# Reshaping a helical minibinder against a DUF5655 protein

The target is a DUF5655 domain-containing protein from Eubacteriales, or possibly one domain of it.

Target sequence: MDVLRFFDRRPRELELYQAFAAKVLAARPDTHIRVLKSQITLENRHGFAFVSLPRRKVGEPSVVVSIGLPYRISSPRIWMAVEPYPNRWTHHLLLSDETQLDAELMGWITEAAAFAAAK

Starting minibinder: SEALRQEAERHWAAVQDGWASRRELRGLMARYREVRRRQRAGQGDPGEALAVLSDEDLDDFAELIEDSLAQ

A model of the two together, with the target as the first chain:
């Protein structure tokens, strides 16, 4: 219900989110999901991945996946990276197709989950 | 300005990732309330990074802060 409201009138974005969340939950069944107005948080002891809608126009239906790591990912897939505190990097990626839920992305999710669990 | 926009992005990330302390969250909420108070008074808020956010983004940010404080 809350997820459906979050993606109201955005059926493709909902499909992308559901595919992402299913992969995360399959790998990490202890994941808790909280739906806020501006983002969906995937968490263990702390939030490790976040899903939101692009705040600016993009060329095709997409969701933003955000992940927190203690280092900066060096990949062209990273749309934007921000370091609010030393060794705390937030990375934003656009997800526009299910094939982008690959081993590289899931590896970063695994690292982010481990990082959040050790906080 | 670009510097203020980058500062606002750092604040957003800090709240989003759950890194902001409760003191920092309360400080950001107070800054949000001041931006809104000045808006209602027809005043600008030069030098305030949060004031560069759109009204919709600013309200979304305030809700994100409130969610973080509720935990």
């Amino acid at each position: 219900m809350d997820v459906l409201r979050f993606f109201d009138r955005r059926p493709r974005e909902l499909e992308l989110y559901q595919a992402f969340a299913a992969k995360v939950l399959a790998a990490r069944p202890d994941t808790h999901i909280r739906v806020l107005k501006s983002q969906i948080t995937l968490e263990n002891r702390h939030g490790f991945a976040f899903v939101s809608l692009p705040r600016r126009k993009v060329g095709e239906p997409s969701v933003v996946v955000s992940i927190g790591l203690p280092y900066r990912i060096s990949s062209p897939r990273i749309w934007m990276a921000v370091e609010p505190y030393p060794n705390r990097w937030t990375h934003h990626l656009l997800l526009s197709d299910e094939t982008q839920l690959d081993a590289e992305l899931m590896g970063w999710i695994t690292e982010a989950a481990a990082f959040a669990a050790a906080k | 300005s670009e510097a203020l926009r980058q500062e606002a992005e750092r604040h957003w990330a800090a709240v989003q990732d759950g890194w902001a302390s409760r003191r920092e969250l309360r400080g950001l909420m107070a800054r949000y309330r001041e931006v809104r108070r000045r808006q209602r008074a027809g005043q600008g808020d030069p030098g305030e990074a949060l004031a560069v956010l759109s009204d919709e983004d600013l309200d979304d940010f305030a809700e994100l802060i409130e969610d973080s404080l509720a935990q």

The site spans several target strands and their loops. The binder's first helix lies across target F50, V82, P84 and T90, and the loop after it sets W19 against target Y85, R88, F115 and K119. The second helix reaches Y85, while the third runs along target R34 to Q39.

The structures and all effects on binding are a computer model's presumably reasonable guesses, and none has been measured. Each design is compared with the working design, the best so far, which is initially the starting sequence.

## E24M/L64A

Binder E24, in the second helix, hydrogen bonds to and rests on target Y85, while L64, in the third, leans on target Q39. Substituting both is predicted to be neutral. Neither new side chain keeps a steady contact, but the binder shifts and its D17 trades a hydrogen bond with target T90 for one with Y85, which may compensate. The working design is unchanged.

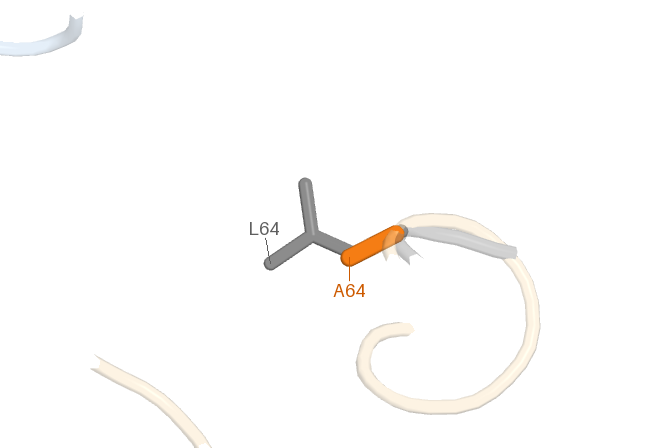
L64A, with the old binder laid onto the new pose, the old side chain gray and the new one orange; target residues, blue in these close-ups, are too distant to be drawn here. These views use one predicted model apiece and draw its polar contacts as dashes; the description keeps to bonds found in a majority of the models.

## D60E/L64A

This design pairs L64A with a longer acid in place of binder D60, which forms a salt bridge with target K37 and touches S38. It is predicted to bind more weakly. E60 only grazes target S38 and R55, A64 only grazes S38, and the salt bridges from binder D57 to R55 and D67 to R34 disappear. The third helix seems less well seated.

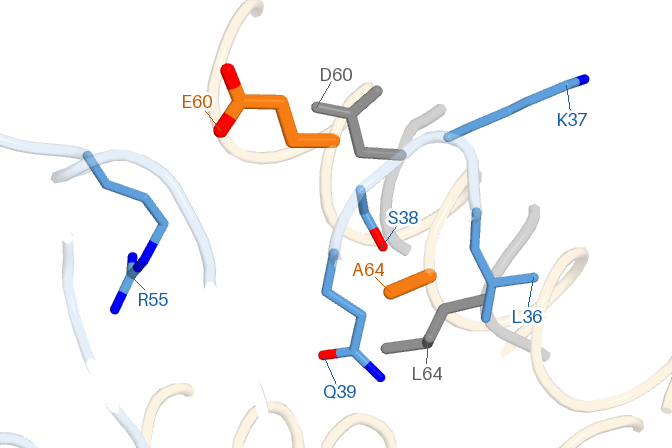
D60E/L64A beside target L36, K37, S38, Q39 and R55.

## E63L/L64P

Binder E63 lies against target K37, next to the contact between L64 and Q39. The pair of substitutions is predicted to be strongly deleterious, and no reliable binding mode emerges. Proline lacks the backbone NH that a helix needs, so distortion of the third helix is plausible, although E63L may contribute.

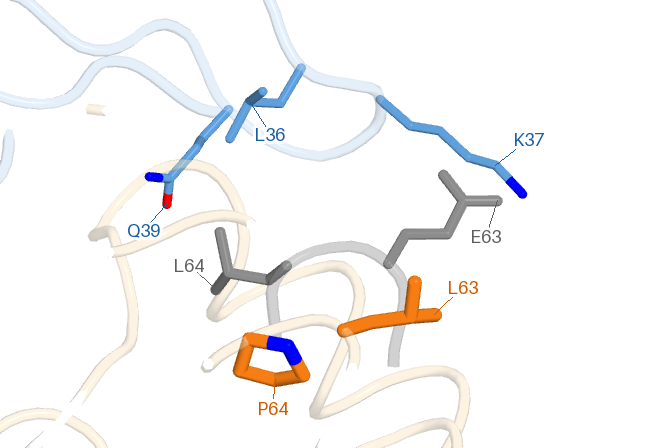
E63L/L64P laid onto the earlier pose, near target L36, K37 and Q39.

## W12E/E24L

Binder W12, in the first helix, just brushes target R55, and E24 holds Y85. The substitutions are predicted to destabilize the complex severely, leaving the binder's position uncertain. The old contacts do not explain so large an effect, since the E24 bond was dispensable in E24M/L64A.

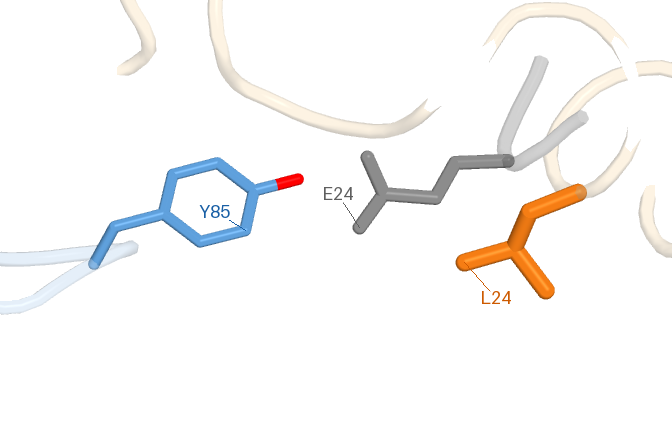
E24L laid onto the earlier pose, beside target Y85.

## E24Q

Here binder E24, the partner of target Y85, loses its charge but keeps its shape. No appreciable change in binding is predicted, and the working design stays. Q24 preserves both the hydrogen bond and the packing, suggesting that an amide serves this tyrosine as well as an acid does.

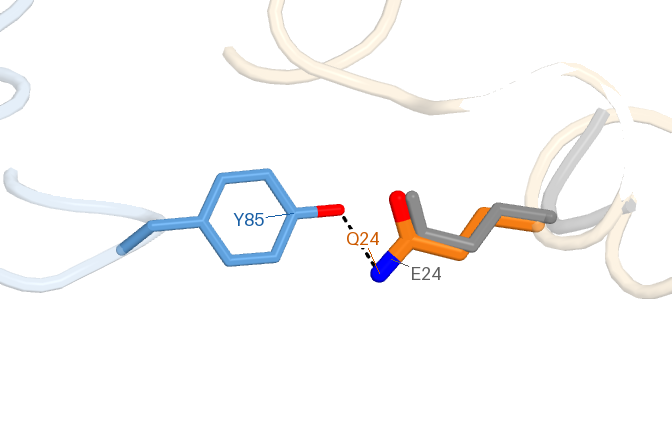
E24Q next to target Y85.

## Q16M/E24R

Binder Q16, in the first helix, hydrogen bonds to target Q39 and lies on F50; E24 again faces Y85. Much weaker binding is predicted, with no trustworthy placement of the binder. Methionine cannot reproduce the amide's hydrogen bond, and arginine reverses a charge near a basic part of the target. Either could matter.

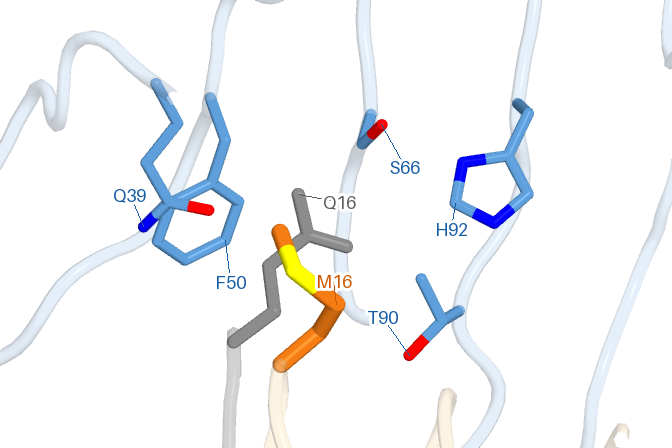
Q16M laid onto the earlier pose, among target Q39, F50, S66, T90 and H92.

## A14N/E24A

Binder A14 nestles against target P84 and Y85, so both substitutions alter contacts with that tyrosine. Together they are predicted to be highly deleterious, and the complex has no dependable arrangement. Asparagine may crowd the target loop just as A24 gives up the neighboring hydrogen bond.

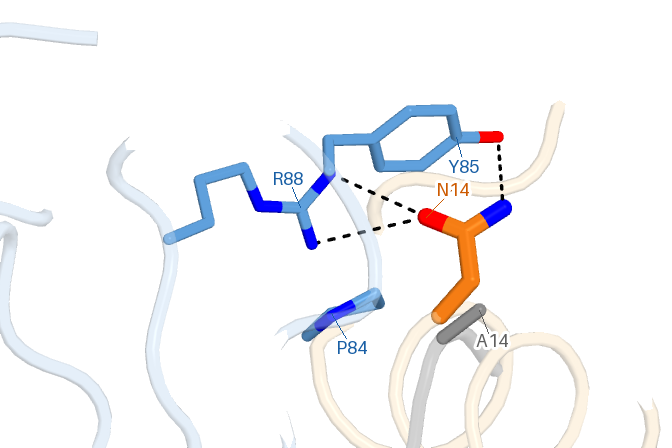
A14N near target P84, Y85 and R88.

## A20V/L64F

Both side chains grow: binder A20, in a loop that skims target Y85, and L64, which rests on Q39. The design is predicted to bind more weakly. V20 now packs against Y85, and F64 moves to target R34 and T41. The added bulk finds contacts, but perhaps at the expense of a comfortable fit.

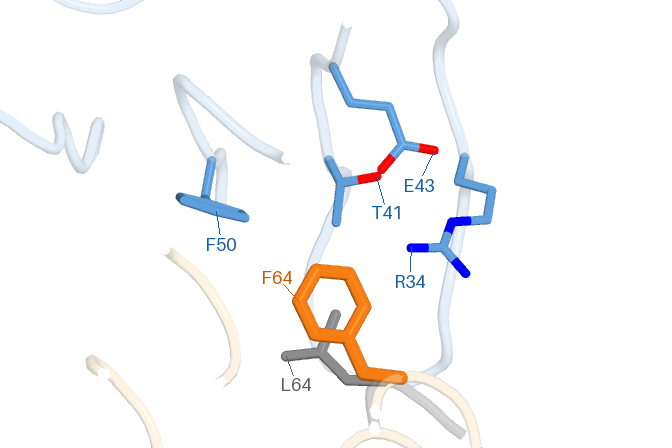
L64F, with the old binder laid onto the new pose, near target R34, T41, E43 and F50.

## W12Y/A13N

Binder W12 is at the margin, by target R55, whereas A13 sits against V82, P84 and T90. Replacing them is predicted to destabilize the complex. Y12 packs on R55 and N13 hydrogen bonds to target H92, but positions 13 and 14 both lose P84, and binder Q16 loses its bond to Q39. A larger residue at 13 may push the helix out of place.

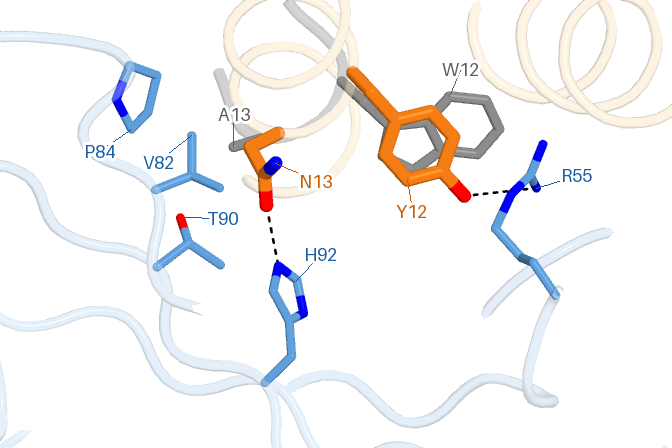
W12Y/A13N with target R55, V82, P84, T90 and H92.

## Y32L/S68A

Neither binder Y32, in the second helix, nor S68, in the third, makes steady contact with the target. The substitutions are predicted to be beneficial, and this becomes the working design. The new residues also stay off the interface, yet binder E9 gains target M80, R10 gains E83 and W19 gains G68, while A14 loses P84. Leucine and alanine both favor helices, so the benefit may come through the binder's own fold.

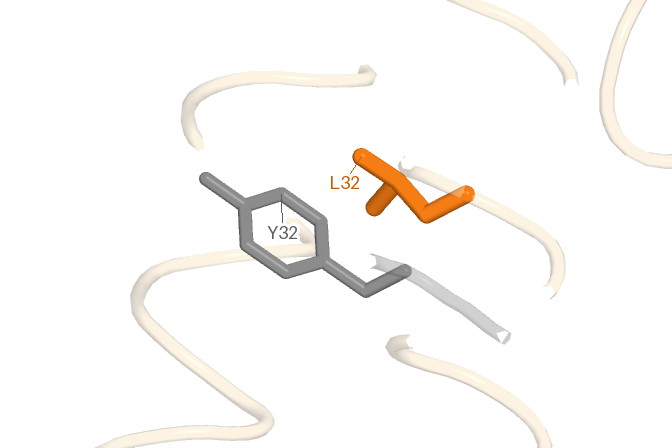
Y32L, with no target residue near enough to be drawn.

## A49P/D60T

Binder A49 lies in a loop away from the target, and D60 now rests only on target S38. Tighter binding is predicted, so both substitutions are carried forward. P49 stays clear of the target and T60 hardly meets S38, but binder E63 gains a hydrogen bond to S38, L64 packs against it, and D67 bonds to the backbone of K37. A stiffer loop, a compact neutral residue at 60, or both may help the third helix settle.

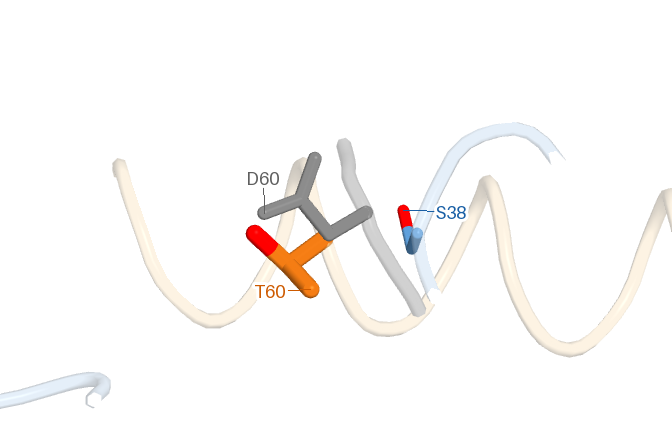
D60T beside target S38.

## D17Q

Binder D17, at the end of the first helix, touches target F50 and T90 and hydrogen bonds to the latter. Glutamine is predicted to stabilize the complex and joins the working design. It keeps the same partners, while binder R10 and A13 gain target V82 and A14 recovers P84. A few contacts along target K37 to Q39 lapse. A longer, uncharged side chain probably suits the surface beside F50 and lets the helix lie better.

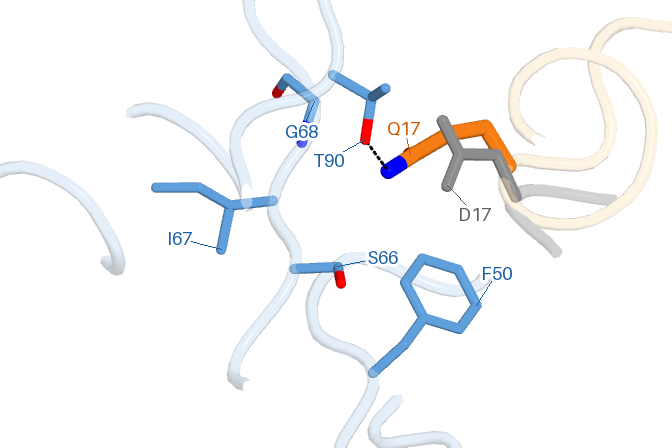
D17Q among target F50, S66, I67, G68 and T90.

## E63D/D67N

Binder E63 now packs against target L36 and K37 and hydrogen bonds to the K37–S38 backbone and the S38 side chain. D67 touches L36 and forms a salt bridge with R34. The substitutions are predicted to be neutral and are not retained. The salt bridge goes and binder T60 loses S38, but D63 still bonds to S38 and N67 still touches L36, which may suffice.

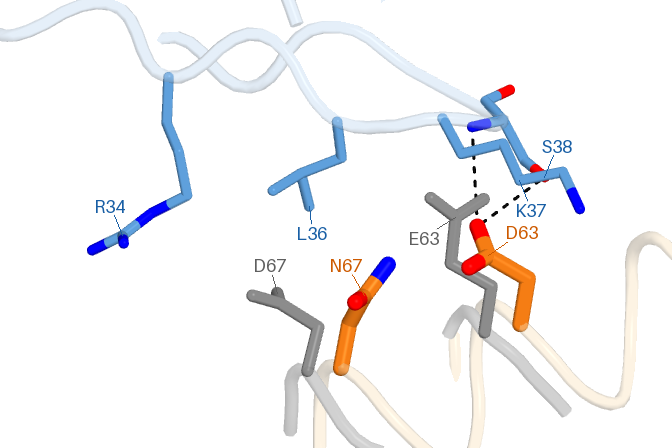
E63D/D67N along target R34, L36, K37 and S38.

## R10E

Binder R10, in the first helix, lies across target V82, E83 and P84. Reversing its charge is predicted to make little difference, so arginine stays. E10 keeps only P84, and binder A13 loses V82. R10 had no salt bridge with E83, which may be why its charge matters so little.

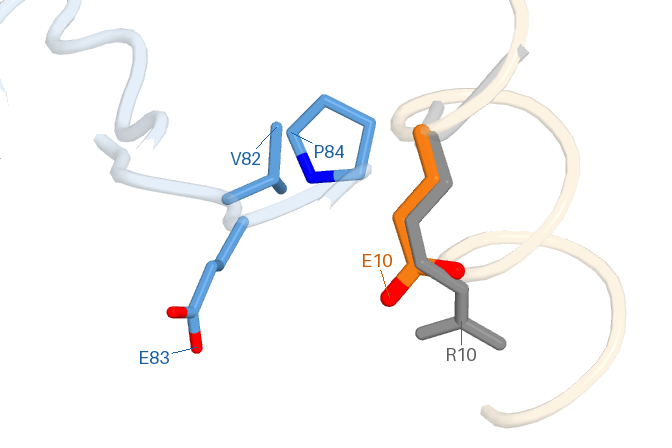
R10E near target V82, E83 and P84.

## E9I/Q16T

Binder E9 forms a salt bridge with target R55 and touches M80, while Q16 engages Q39 and F50. This design is predicted to be deleterious. I9 packs on target V82 instead, and the short T16 scarcely reaches its former partners. Lost polar contacts are a likely cause, and β-branched residues also tend to weaken helices.

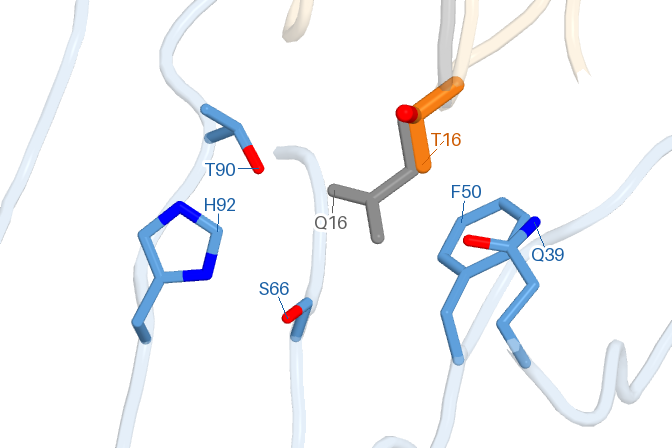
Q16T with target Q39, F50, S66, T90 and H92.

## W12I

In the working design, binder W12 now packs against target R55. With isoleucine, predicted binding is about the same, and the substitution is left behind. I12 makes only glancing contact with R55, so the aromatic ring seems to add little.

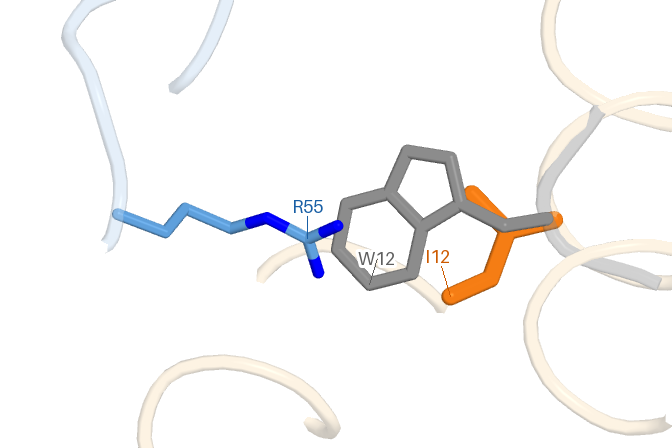
W12I beside target R55.

## E63F

An aromatic ring replaces binder E63, which hydrogen bonds to the target's K37–S38 loop. The substitution is predicted to destabilize the complex. F63 packs on K37 but cannot make those bonds, and binder T60 loses S38 and W19 loses F115. Those last losses also occurred with the neutral E63D/D67N, which points to the hydrogen bonds at 63 as the important difference.

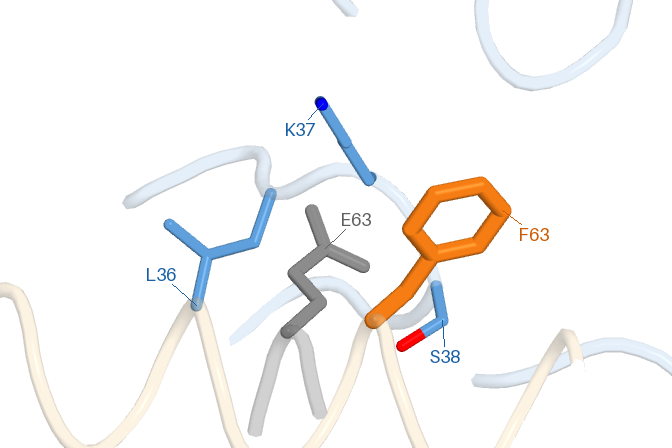
E63F against target L36, K37 and S38.

## Q16K/E63D

Binder Q16 contacts target Q39 and F50, and E63 holds the loop from L36 to S38. The combination is predicted to be neutral and is not adopted. K16 hydrogen bonds to target Q39 and S52 and packs on S66 and H92, while D63 keeps a bond to S38. Binder E66 gains a salt bridge with K37, but W19, D57 and T60 lose contacts, so the changes may cancel out.

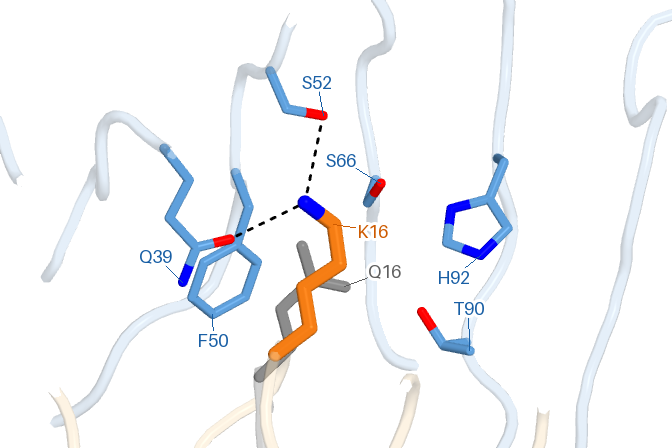
Q16K among target Q39, F50, S52, S66, T90 and H92.

## What this target wants from a binder

The best design combines D17Q, Y32L, A49P, D60T and S68A, and is predicted to bind much more tightly than the starting sequence.

Final minibinder: SEALRQEAERHWAAVQQGWASRRELRGLMARLREVRRRQRAGQGDPGEPLAVLSDEDLDTFAELIEDALAQ

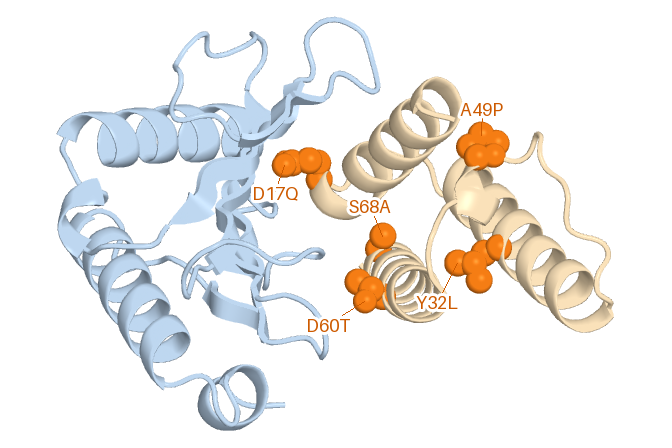
The final complex, with the target pale blue, the binder pale orange and the substituted side chains as orange spheres.

Along the first helix, the predictions favor small residues at binder positions 13 and 14 against target V82, P84 and Y85, a long hydrogen-bonding side chain at 16 for Q39, and glutamine at 17 over F50 and T90. Binder E9 pairs with target R55. W19, never substituted, fills a broad patch including target G68, Y85, W89 and F115. At binder position 24, either glutamate or glutamine serves Y85, while positions 10 and 12 each tolerate a quite different residue.

On the third helix, the predictions favor an acid at 63 to hydrogen bond with the target's K37–S38 loop, alongside T60 and L64. The salt bridge from binder D67 to target R34 appears dispensable. Away from the interface, L32, P49 and A68 may support the fold.

The clearest thing to avoid is a hydrophobic replacement at 63. Proline within the third helix, asparagine at 13 or 14, methionine or threonine at 16, and glutamate at 60 also look unfavorable, though each appeared only alongside another substitution.